A binder for this site on lipid A 3-O-deacylase (PagL) from Paracoccaceae has a mixed chemical problem to solve. Greasy and aromatic side chains on the target's strands lie beside loops that carry both positive and negative charge. Covering the greasy patch can pay, but polar groups stripped of water need new partners.

Target sequence: MVRTSVLAAILAASIGAAPTAAQEAPALTFALGANSSGSFEGFAGWRGAPVWHGFQPTVGASLSNRGEGWVGAGLAYTWRAAQQPGFLRVAVMPGLYRQGNGRNLGGAIEFRSSLEVGLRLRSGGEVALGVAHRSNAGIYNTNPGLNTAYLGYSMPLD

Starting nanobody: EVQLVESGGGLVQAGESLRLSCAASGSISGANSLGWYRQPPGKQREGVAAIILDVITRYAESVKGRFAISKANAKNTVYLQMNSLRPEDTAVYYCKVSTVLDAYWGQGTQVTVSS

Predicted complex (target, then binder):
């Protein structure tokens, strides 16, 4: 039996301690991605300074080449490797979706959950590779979902 | 690679003005951010003013309404207009230019404000 707590301990030890508020700064965030629906999307957003236990508020919007649109806000959290440029970040963002000429997701309310790994650059910016999942969390009669693989870049505002 | 040279620092009386200049060896029109930082005696370097993506201008609370950042792309120069100077503005002032991958700093120019 594979223990989930063993995997979490290994990951936490590999990345280091949870970030302090002093390690995280507000940033503009950008990403380009490919959706499981077959479309490509751009994402732009903002991640604010930590407000509560290291969590950063975040807002963002995306639009695909098929008109699949989404706008939302939520929280992000970052683990950084000790004395290394590597980081792991998760975010959960409730939002509103418009299918355009793309995938019907069962309704307008869609939560965007994301996981990204990346590197801090000498400029203070970050590059990342990530995955995101949009789900209505069962609020509607159907929940097809939308997965996105993306390349991200963020730029600090401080 | 961009080299930055600050100028315009000096000794002034409280209430007077100074204008700092930062000459860049290359184009600044493609920079992610352009800014001024300062290091007061015995303190850590702190942000003063920045132009971000040519659209967003940010200032430290302690200098809002007194300082103005600007640039001249044709001259590859960033400016900091400092009005109504106070003794607590005494610091070494540094210019910073950030690109996507790298950040460049100037050598610094001393500003001293006497009471």
């Amino acid at each position: 039996m594979v223990r989930t707590s063993v995997l979490a301990a290994i990951l936490a030890a590999s990345i280091g301690a949870a970030p302090t508020a002093a390690q995280e700064a507000p940033a503009l965030t950008f990403a380009l991605g490919a959706n499981s629906s077959g479309s490509f999307e751009g994402f732009a957003g903002w991640r604010g300074a930590p407000v509560w236990h290291g969590f950063q508020p975040t807002v963002g919007a995306s639009l695909s080449n098929r008109g699949e649109g989404w706008v939302g806000a939520g929280l992000a959290y970052t683990w950084r490797a000790a004395q290394q440029p590597g980081f792991l970040r998760v975010a959960v963002m409730p939002g509103l979706y418009r299918q355009g000429n793309g995938r019907n997701l069962g309704g307008a309310i869609e939560f965007r959950s994301s996981l990204e790994v990346g590197l801090r650059l000498r400029s203070g910016g970050e590059v990342a590779l990530g995955v995101a999942h949009r789900s209505n969390a069962g609020i509607y009669n159907t929940n097809p979902g939308l997965n996105t693989a993306y390349l991200g870049y963020s730029m600090p505002l401080d | 690679e961009v080299q930055l040279v600050e100028s315009g620092g000096g000794l002034v009386q409280a209430g007077e003005s100074l204008r700092l200049s930062c000459a860049a060896s290359g184009s600044i029109s493609g920079a992610n951010s352009l800014g001024w930082y300062r290091q007061p005696p015995g303190k850590q370097r702190e942000g003063v003013a920045a132009i971000i993506l040519d659209v967003i201008t940010r200032y430290a609370e302690s200098v809002k309404g007194r300082f103005a950042i600007s640039k001249a792309n044709a001259k590859n120069t960033v400016y900091l207009q400092m009005n109504s100077l106070r003794p607590e503005d005494t610091a070494v002032y540094y210019c910073k230019v950030s690109t996507v991958l790298d950040a460049y700093w100037g050598q610094g120019t001393q500003v001293t404000v006497s009471s």

Residues are numbered sequentially along each chain, not by an antibody scheme. All structures and binding effects here are computed, so however believable they seem, none is a measurement.

At the start, binder N32 in CDR1 hydrogen-bonds to target Y153 and rests against M155. In CDR2, I52 and L53 also cover M155, while I52 and R58 reach target L157. Framework Y37 bonds to the backbone of target D158, and CDR3 runs along target L121, R122 and S123. Each round edits the binder's best design so far, called the parent.

Round 1. What does R58K/S98P/L101N, spanning CDR2 and CDR3, do?

Prediction: The variant is far inferior by the score, and the parent stays. No reliable binding arrangement emerges. In the parent, R58 bonds to the backbone of target L157, S98 grazes S123, and L101 lies against L121 while pairing backbones with S123. Proline may distort the loop, and asparagine is a poor match for a greasy neighbour, but the effects cannot be separated.

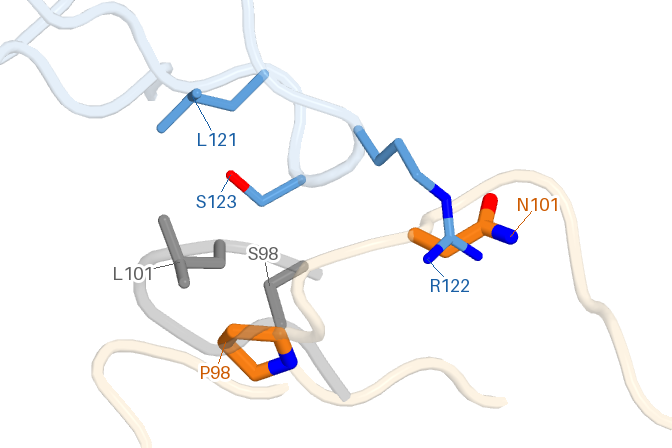
L101N and S98P, overlaid on the parent's pose near target L121, R122 and S123, with old side chains gray, new ones orange and target residues blue. In every panel, a dashed line is a polar contact in that particular model; the text follows the consensus of the predictions, so the two can differ.

Round 2. How does R58Q fare alone in CDR2?

Prediction: Computed binding holds level, so the parent stays. The arginine's hydrogen bond to the backbone of target L157 gives way to a faint touch from glutamine. That bond apparently contributes little.

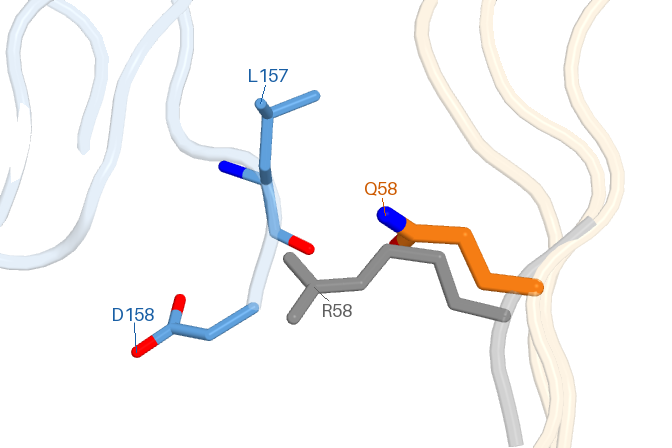
R58Q beside target L157 and D158.

Round 3. What follows from S98R/V100F in CDR3?

Prediction: Computed binding goes up, and this becomes the parent. Where serine only brushed target S123, R98 forms a salt bridge with D158, bonds to the backbones of S123 and D158, and lies against S123 and P156. Its long chain and branched, positive tip suit a spot offering both carbonyls and an acid. F100 keeps valine's backbone bond to target S123 and its contact with Y153, and adds L121. Either edit could account for the gain.

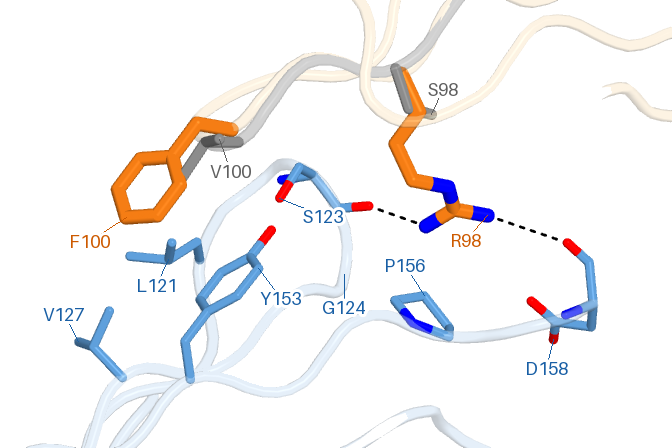
V100F and S98R among target L121, S123, Y153, P156 and D158.

Round 4. What about R58L/F100V, in CDR2 and CDR3?

Prediction: The two designs are comparable by the score, and the parent is kept. L58 makes no lasting contact in place of the bond to target L157. V100 gives up target L121 but holds Y153 and S123. This suggests that R98 supplied most of the previous gain.

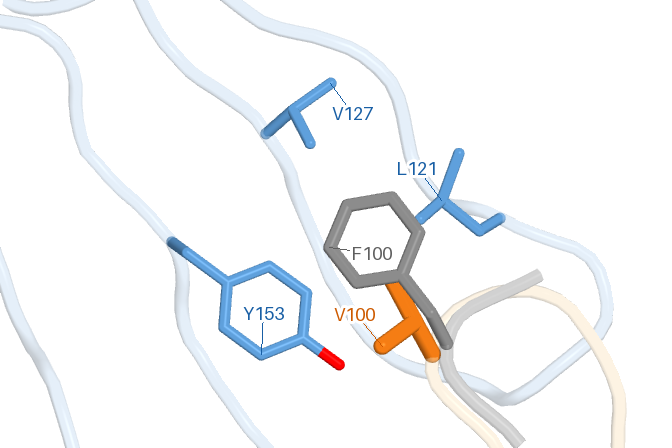
F100V near target L121, V127 and Y153.

Round 5. Where does I56F/F100V/A103T, again in CDR2 and CDR3, lead?

Prediction: Computed binding goes down, so the edits are dropped. F56 loses isoleucine's slight touch on target L28, and V100 keeps only its backbone bond to S123. T103 gains hydrogen bonds to the backbones of target R122 and S123, and binder S33 gains one to D158. However, binder N32 loses its bond to Y153, Y37 its bond to D158, and I52 its contact with M155. The binder may have shifted, trading established contacts for less useful ones.

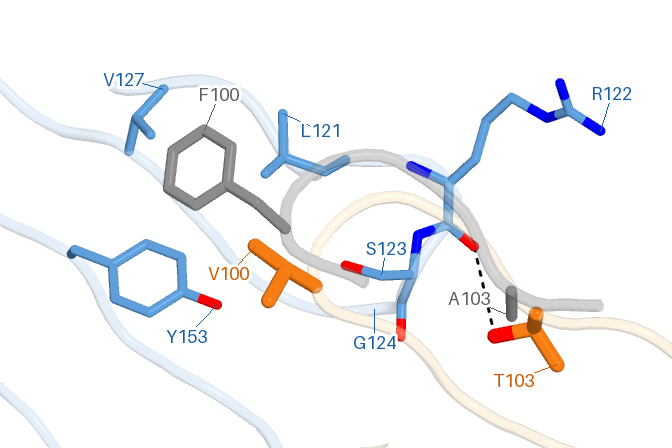
F100V and A103T with target L121, R122, S123 and Y153.

Round 6. How does I52M/F100L/L101Y, with three new side chains across CDR2 and CDR3, compare?

Prediction: There is no clear change by the score, and the parent remains. M52 covers target M155 and L157 as isoleucine did. L100 leaves L121 but stays on Y153, with backbone bonds to it and S123. Y101 preserves leucine's contact with target L121 and its backbone pairing with R122 and S123. These positions seem to accept hydrophobic groups of different shapes.

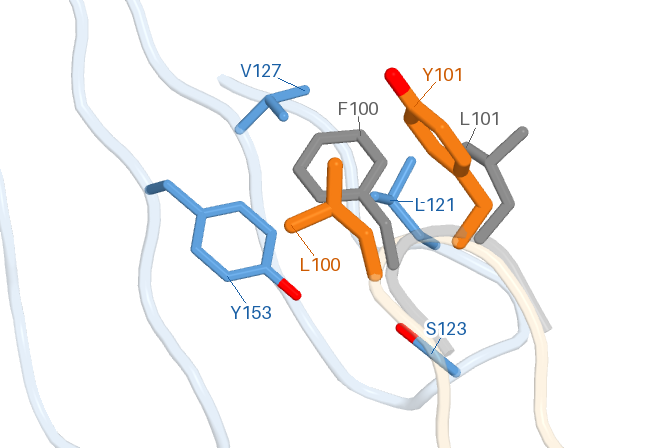
F100L and L101Y near target L121, S123, V127 and Y153.

Round 7. What happens with R98V/D102N in CDR3?

Prediction: The variant is inferior by the score and is set aside. V98 merely rests against target S123, without arginine's hydrogen bonds or its bridge to D158. Neutral N102 hardly reaches target R122, which aspartate held in a salt bridge. Binder F100 also slips off L121. Losing both charge pairs is a likely cause, though their shares are unknown.

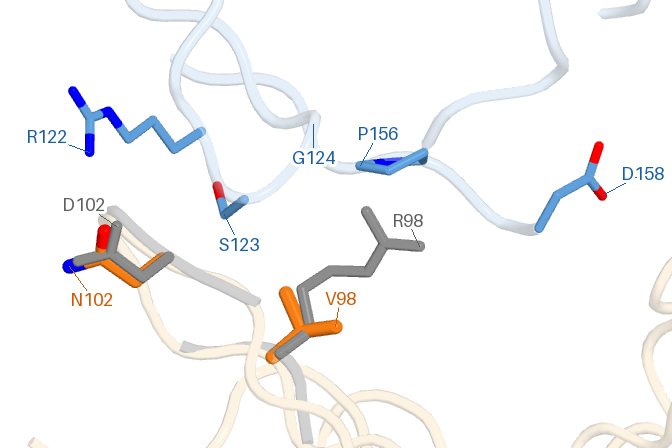
R98V and D102N with target R122, S123, P156 and D158.

Round 8. What does F100L do by itself in CDR3?

Prediction: Computed binding is essentially unchanged, and the parent stays. Leucine keeps the contact with target Y153 and the backbone bond to S123, adding one to Y153. Neither it nor binder L101 now lies against target L121, so covering that residue appears optional.

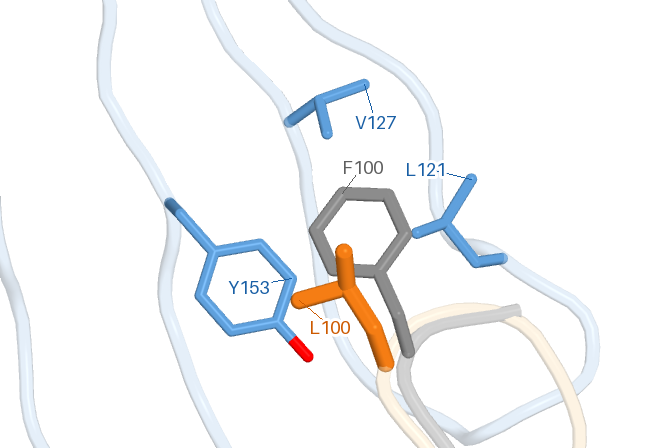
F100L beside target L121, V127 and Y153.

Round 9. How does the CDR3 pair R98D/F100I fare?

Prediction: Computed binding goes down sharply, and the parent is retained. The model cannot place this variant with confidence. Aspartate would put a negative charge where arginine paired with target D158, so repulsion is a reasonable suspicion, although the ring against L121 and Y153 is replaced too.

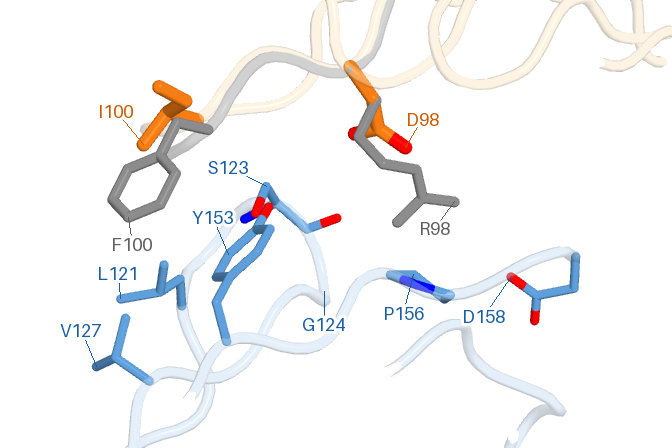
R98D and F100I, overlaid on the parent's pose near target L121, S123, Y153 and D158.

Round 10. What comes of T99S/F100P/D102V, all in CDR3?

Prediction: By the score this is far inferior, and it is not carried forward. Its placement is too uncertain to read contacts from. T99 only skims target S123 in the parent, but proline at 100 removes a backbone NH where the loop bonds to S123, and valine at 102 cannot pair with R122. Either loss might unsettle the loop.

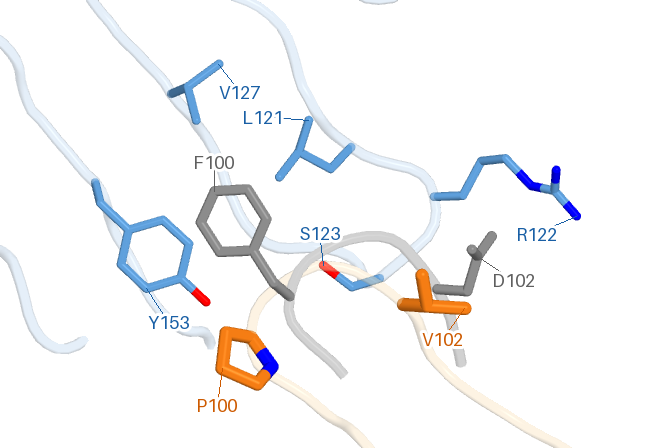
F100P and D102V with target L121, R122, S123 and Y153.

Round 11. What is the effect of F100I alone?

Prediction: Computed binding stays about where it was, as does the parent. Isoleucine loses target L121 but retains Y153 and the backbone bond to S123. Its harmlessness here points to R98D as the trouble in round 9.

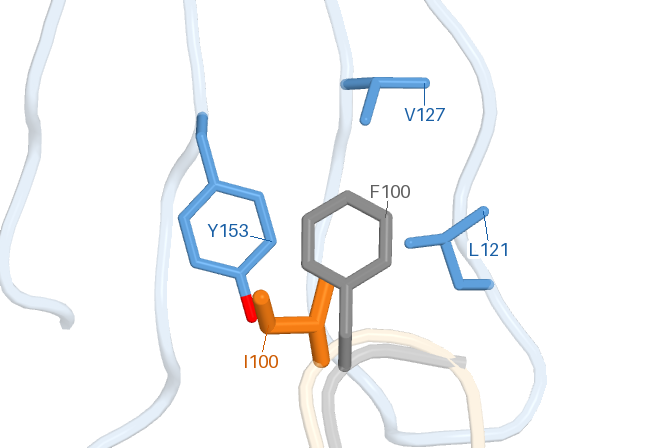
F100I near target L121, V127 and Y153.

Round 12. How does R98K in CDR3 compare?

Prediction: Lysine is inferior by the score, so arginine stays. K98 still forms the salt bridge with target D158, but loses the backbone bonds to S123 and D158 and the contacts with S123 and P156. Charge alone seems insufficient: arginine's flat guanidinium can donate hydrogen bonds over a wider span than lysine's single amino group.

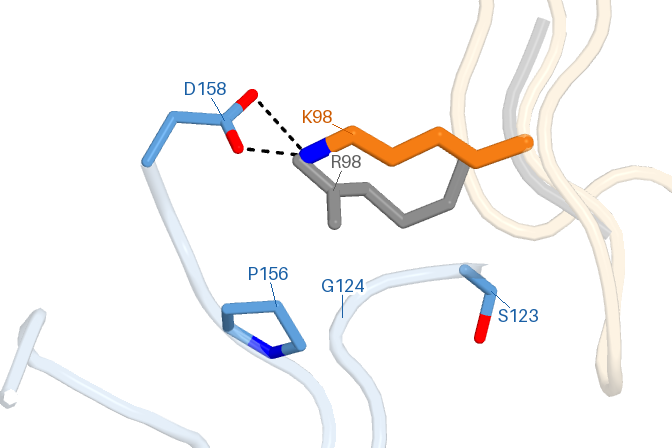
R98K with target S123, G124, P156 and D158.

Round 13. And R98F at the same position?

Prediction: Computed binding goes down steeply, leaving the parent in place. No trustworthy complex is found. A phenyl ring offers neither charge nor donors to target D158 and S123. Since small, uncharged serine and valine still allow a pose here, the ring's rigid bulk may add to the problem.

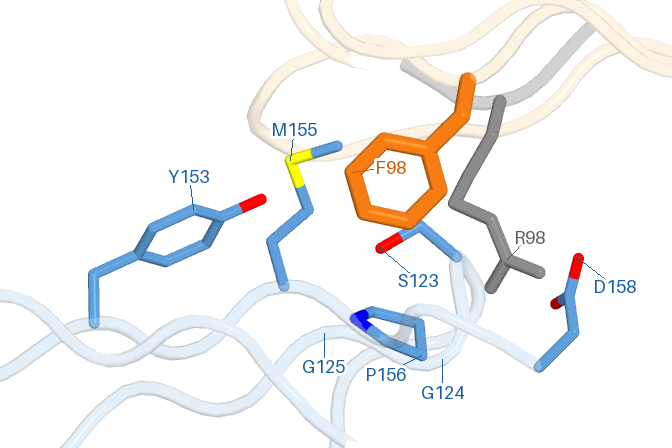
R98F among target S123, Y153, M155, P156 and D158.

Round 14. What does T99D/D102L/A103Q do in CDR3?

Prediction: The result is far inferior by the score, and the parent continues. The variant has no dependable placement. Leucine removes the acid that paired with target R122, while positions 99 and 103, previously just brushing the target loop, gain charge and polarity respectively. Every variant lacking D102 has fared worse, but each carries other edits too.

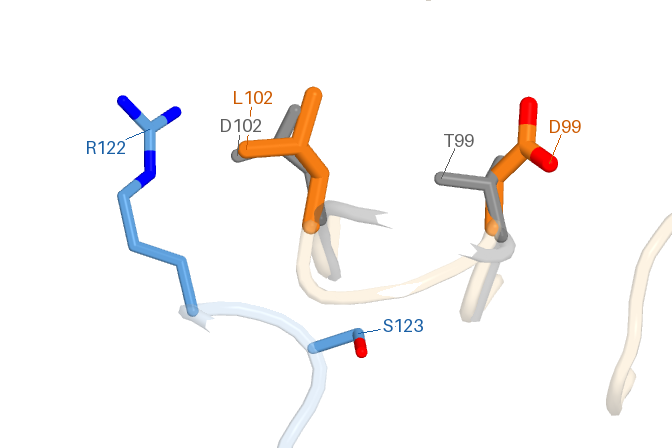
D102L and T99D, overlaid on the parent's pose beside target R122 and S123.

Round 15. How does A103L fare alone in CDR3?

Prediction: Computed binding goes up, making this the parent. Alanine scarcely reached target R122 and S123, whereas leucine settles against S123, plausibly filling space beside the loop. Binder K96 gains a bond to the backbone of target D158, while I52 leaves M155 and R58 loses its bond to L157. The benefit may partly reflect this wider adjustment.

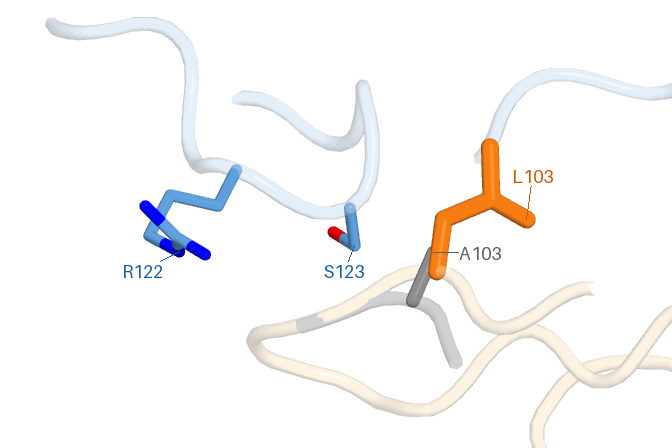
A103L beside target R122 and S123.

Round 16. What follows from N32L/S33Q/L101I, across CDR1 and CDR3?

Prediction: This variant is superior by the score and takes over as parent. L32 exchanges asparagine's hydrogen bond to target Y153 for nonpolar contact with that residue, and stays on M155. Q33 reaches M155 and bonds to the backbone of P156, where serine had no lasting contact. I101 leaves target L121 but keeps the backbone pairing with R122 and S123. Binder F100 gains contact with V127 and a backbone bond to Y153. Fuller coverage of the greasy strands is a plausible explanation, though no edit is isolated.

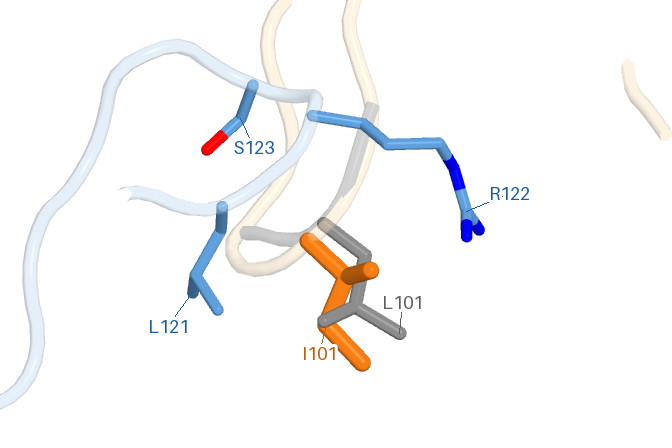
L101I near target L121, R122 and S123.

Round 17. What does F100V do in this parent?

Prediction: Computed binding barely moves, and F100 is kept. Valine loses target L121 and V127 but keeps its contact with Y153 and the backbone bonds to S123 and Y153. Again, the ring's extra reach seems dispensable.

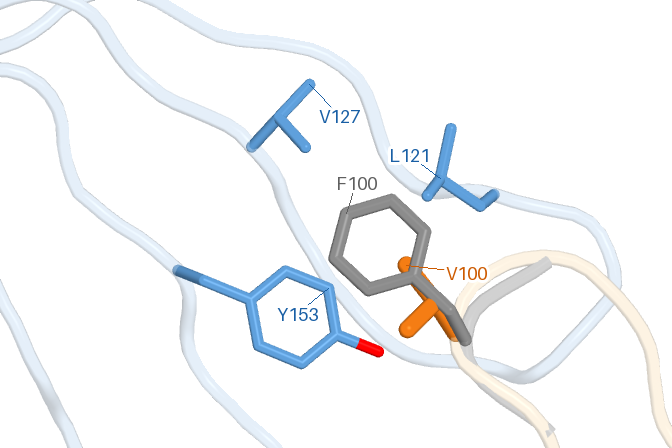
F100V with target L121, V127 and Y153.

Round 18. Where does R98E/T99P/L103S in CDR3 lead?

Prediction: Computed binding goes down by a wide margin, and the parent stands. The model settles on no convincing complex. Glutamate would face the like charge of target D158, proline constrains a position that grazed S123 and Y153, and serine removes leucine's bulk against S123. Any of these could contribute.

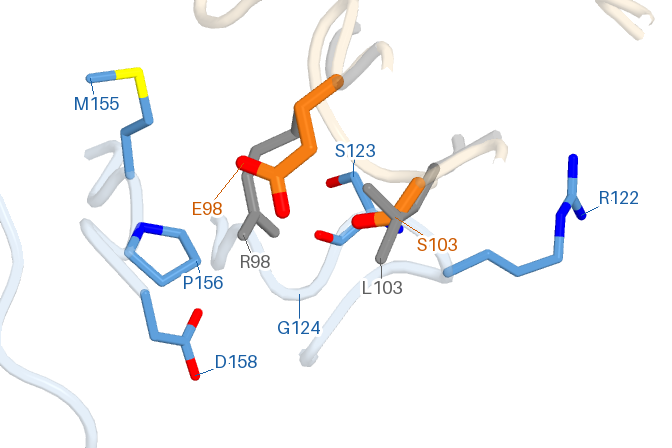
R98E and L103S, overlaid on the parent's pose near target R122, S123, P156 and D158.

The best design overall comes from round 16 and carries N32L/S33Q/S98R/V100F/L101I/A103L. It is far superior to the start by the score, and its modelled interface is moderately confident.

Final nanobody: EVQLVESGGGLVQAGESLRLSCAASGSISGALQLGWYRQPPGKQREGVAAIILDVITRYAESVKGRFAISKANAKNTVYLQMNSLRPEDTAVYYCKVRTFIDLYWGQGTQVTVSS

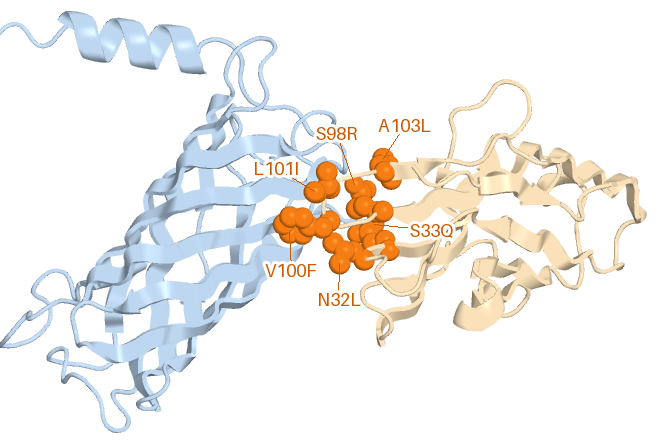
The whole final complex, with the target pale blue, the binder pale orange and side chains that differ from the start as orange spheres.

For this target, the predictions favor arginine at binder position 98, linking target S123 to D158; even lysine falls short. They favor a CDR3 backbone free to bond with target R122 and S123, with leucine at 103 against that loop and, less certainly, aspartate at 102 opposite R122. Position 100 suits a hydrophobic group against target Y153, and phenylalanine, valine, leucine and isoleucine serve about equally. Position 101 also accepts varied hydrophobic shapes, while 58 matters little.

On the strand side, the predictions favor L32 and Q33 covering target Y153, M155 and P156, though these were tested only together with I101. Binder I52 and L53 add nonpolar contact with L157 and M155, and Y37 and K96 bond to the backbone of D158. They argue against acidic or aromatic residues at 98 and, on evidence from combined edits only, against removing the charge at 102 or placing proline at 98 to 100.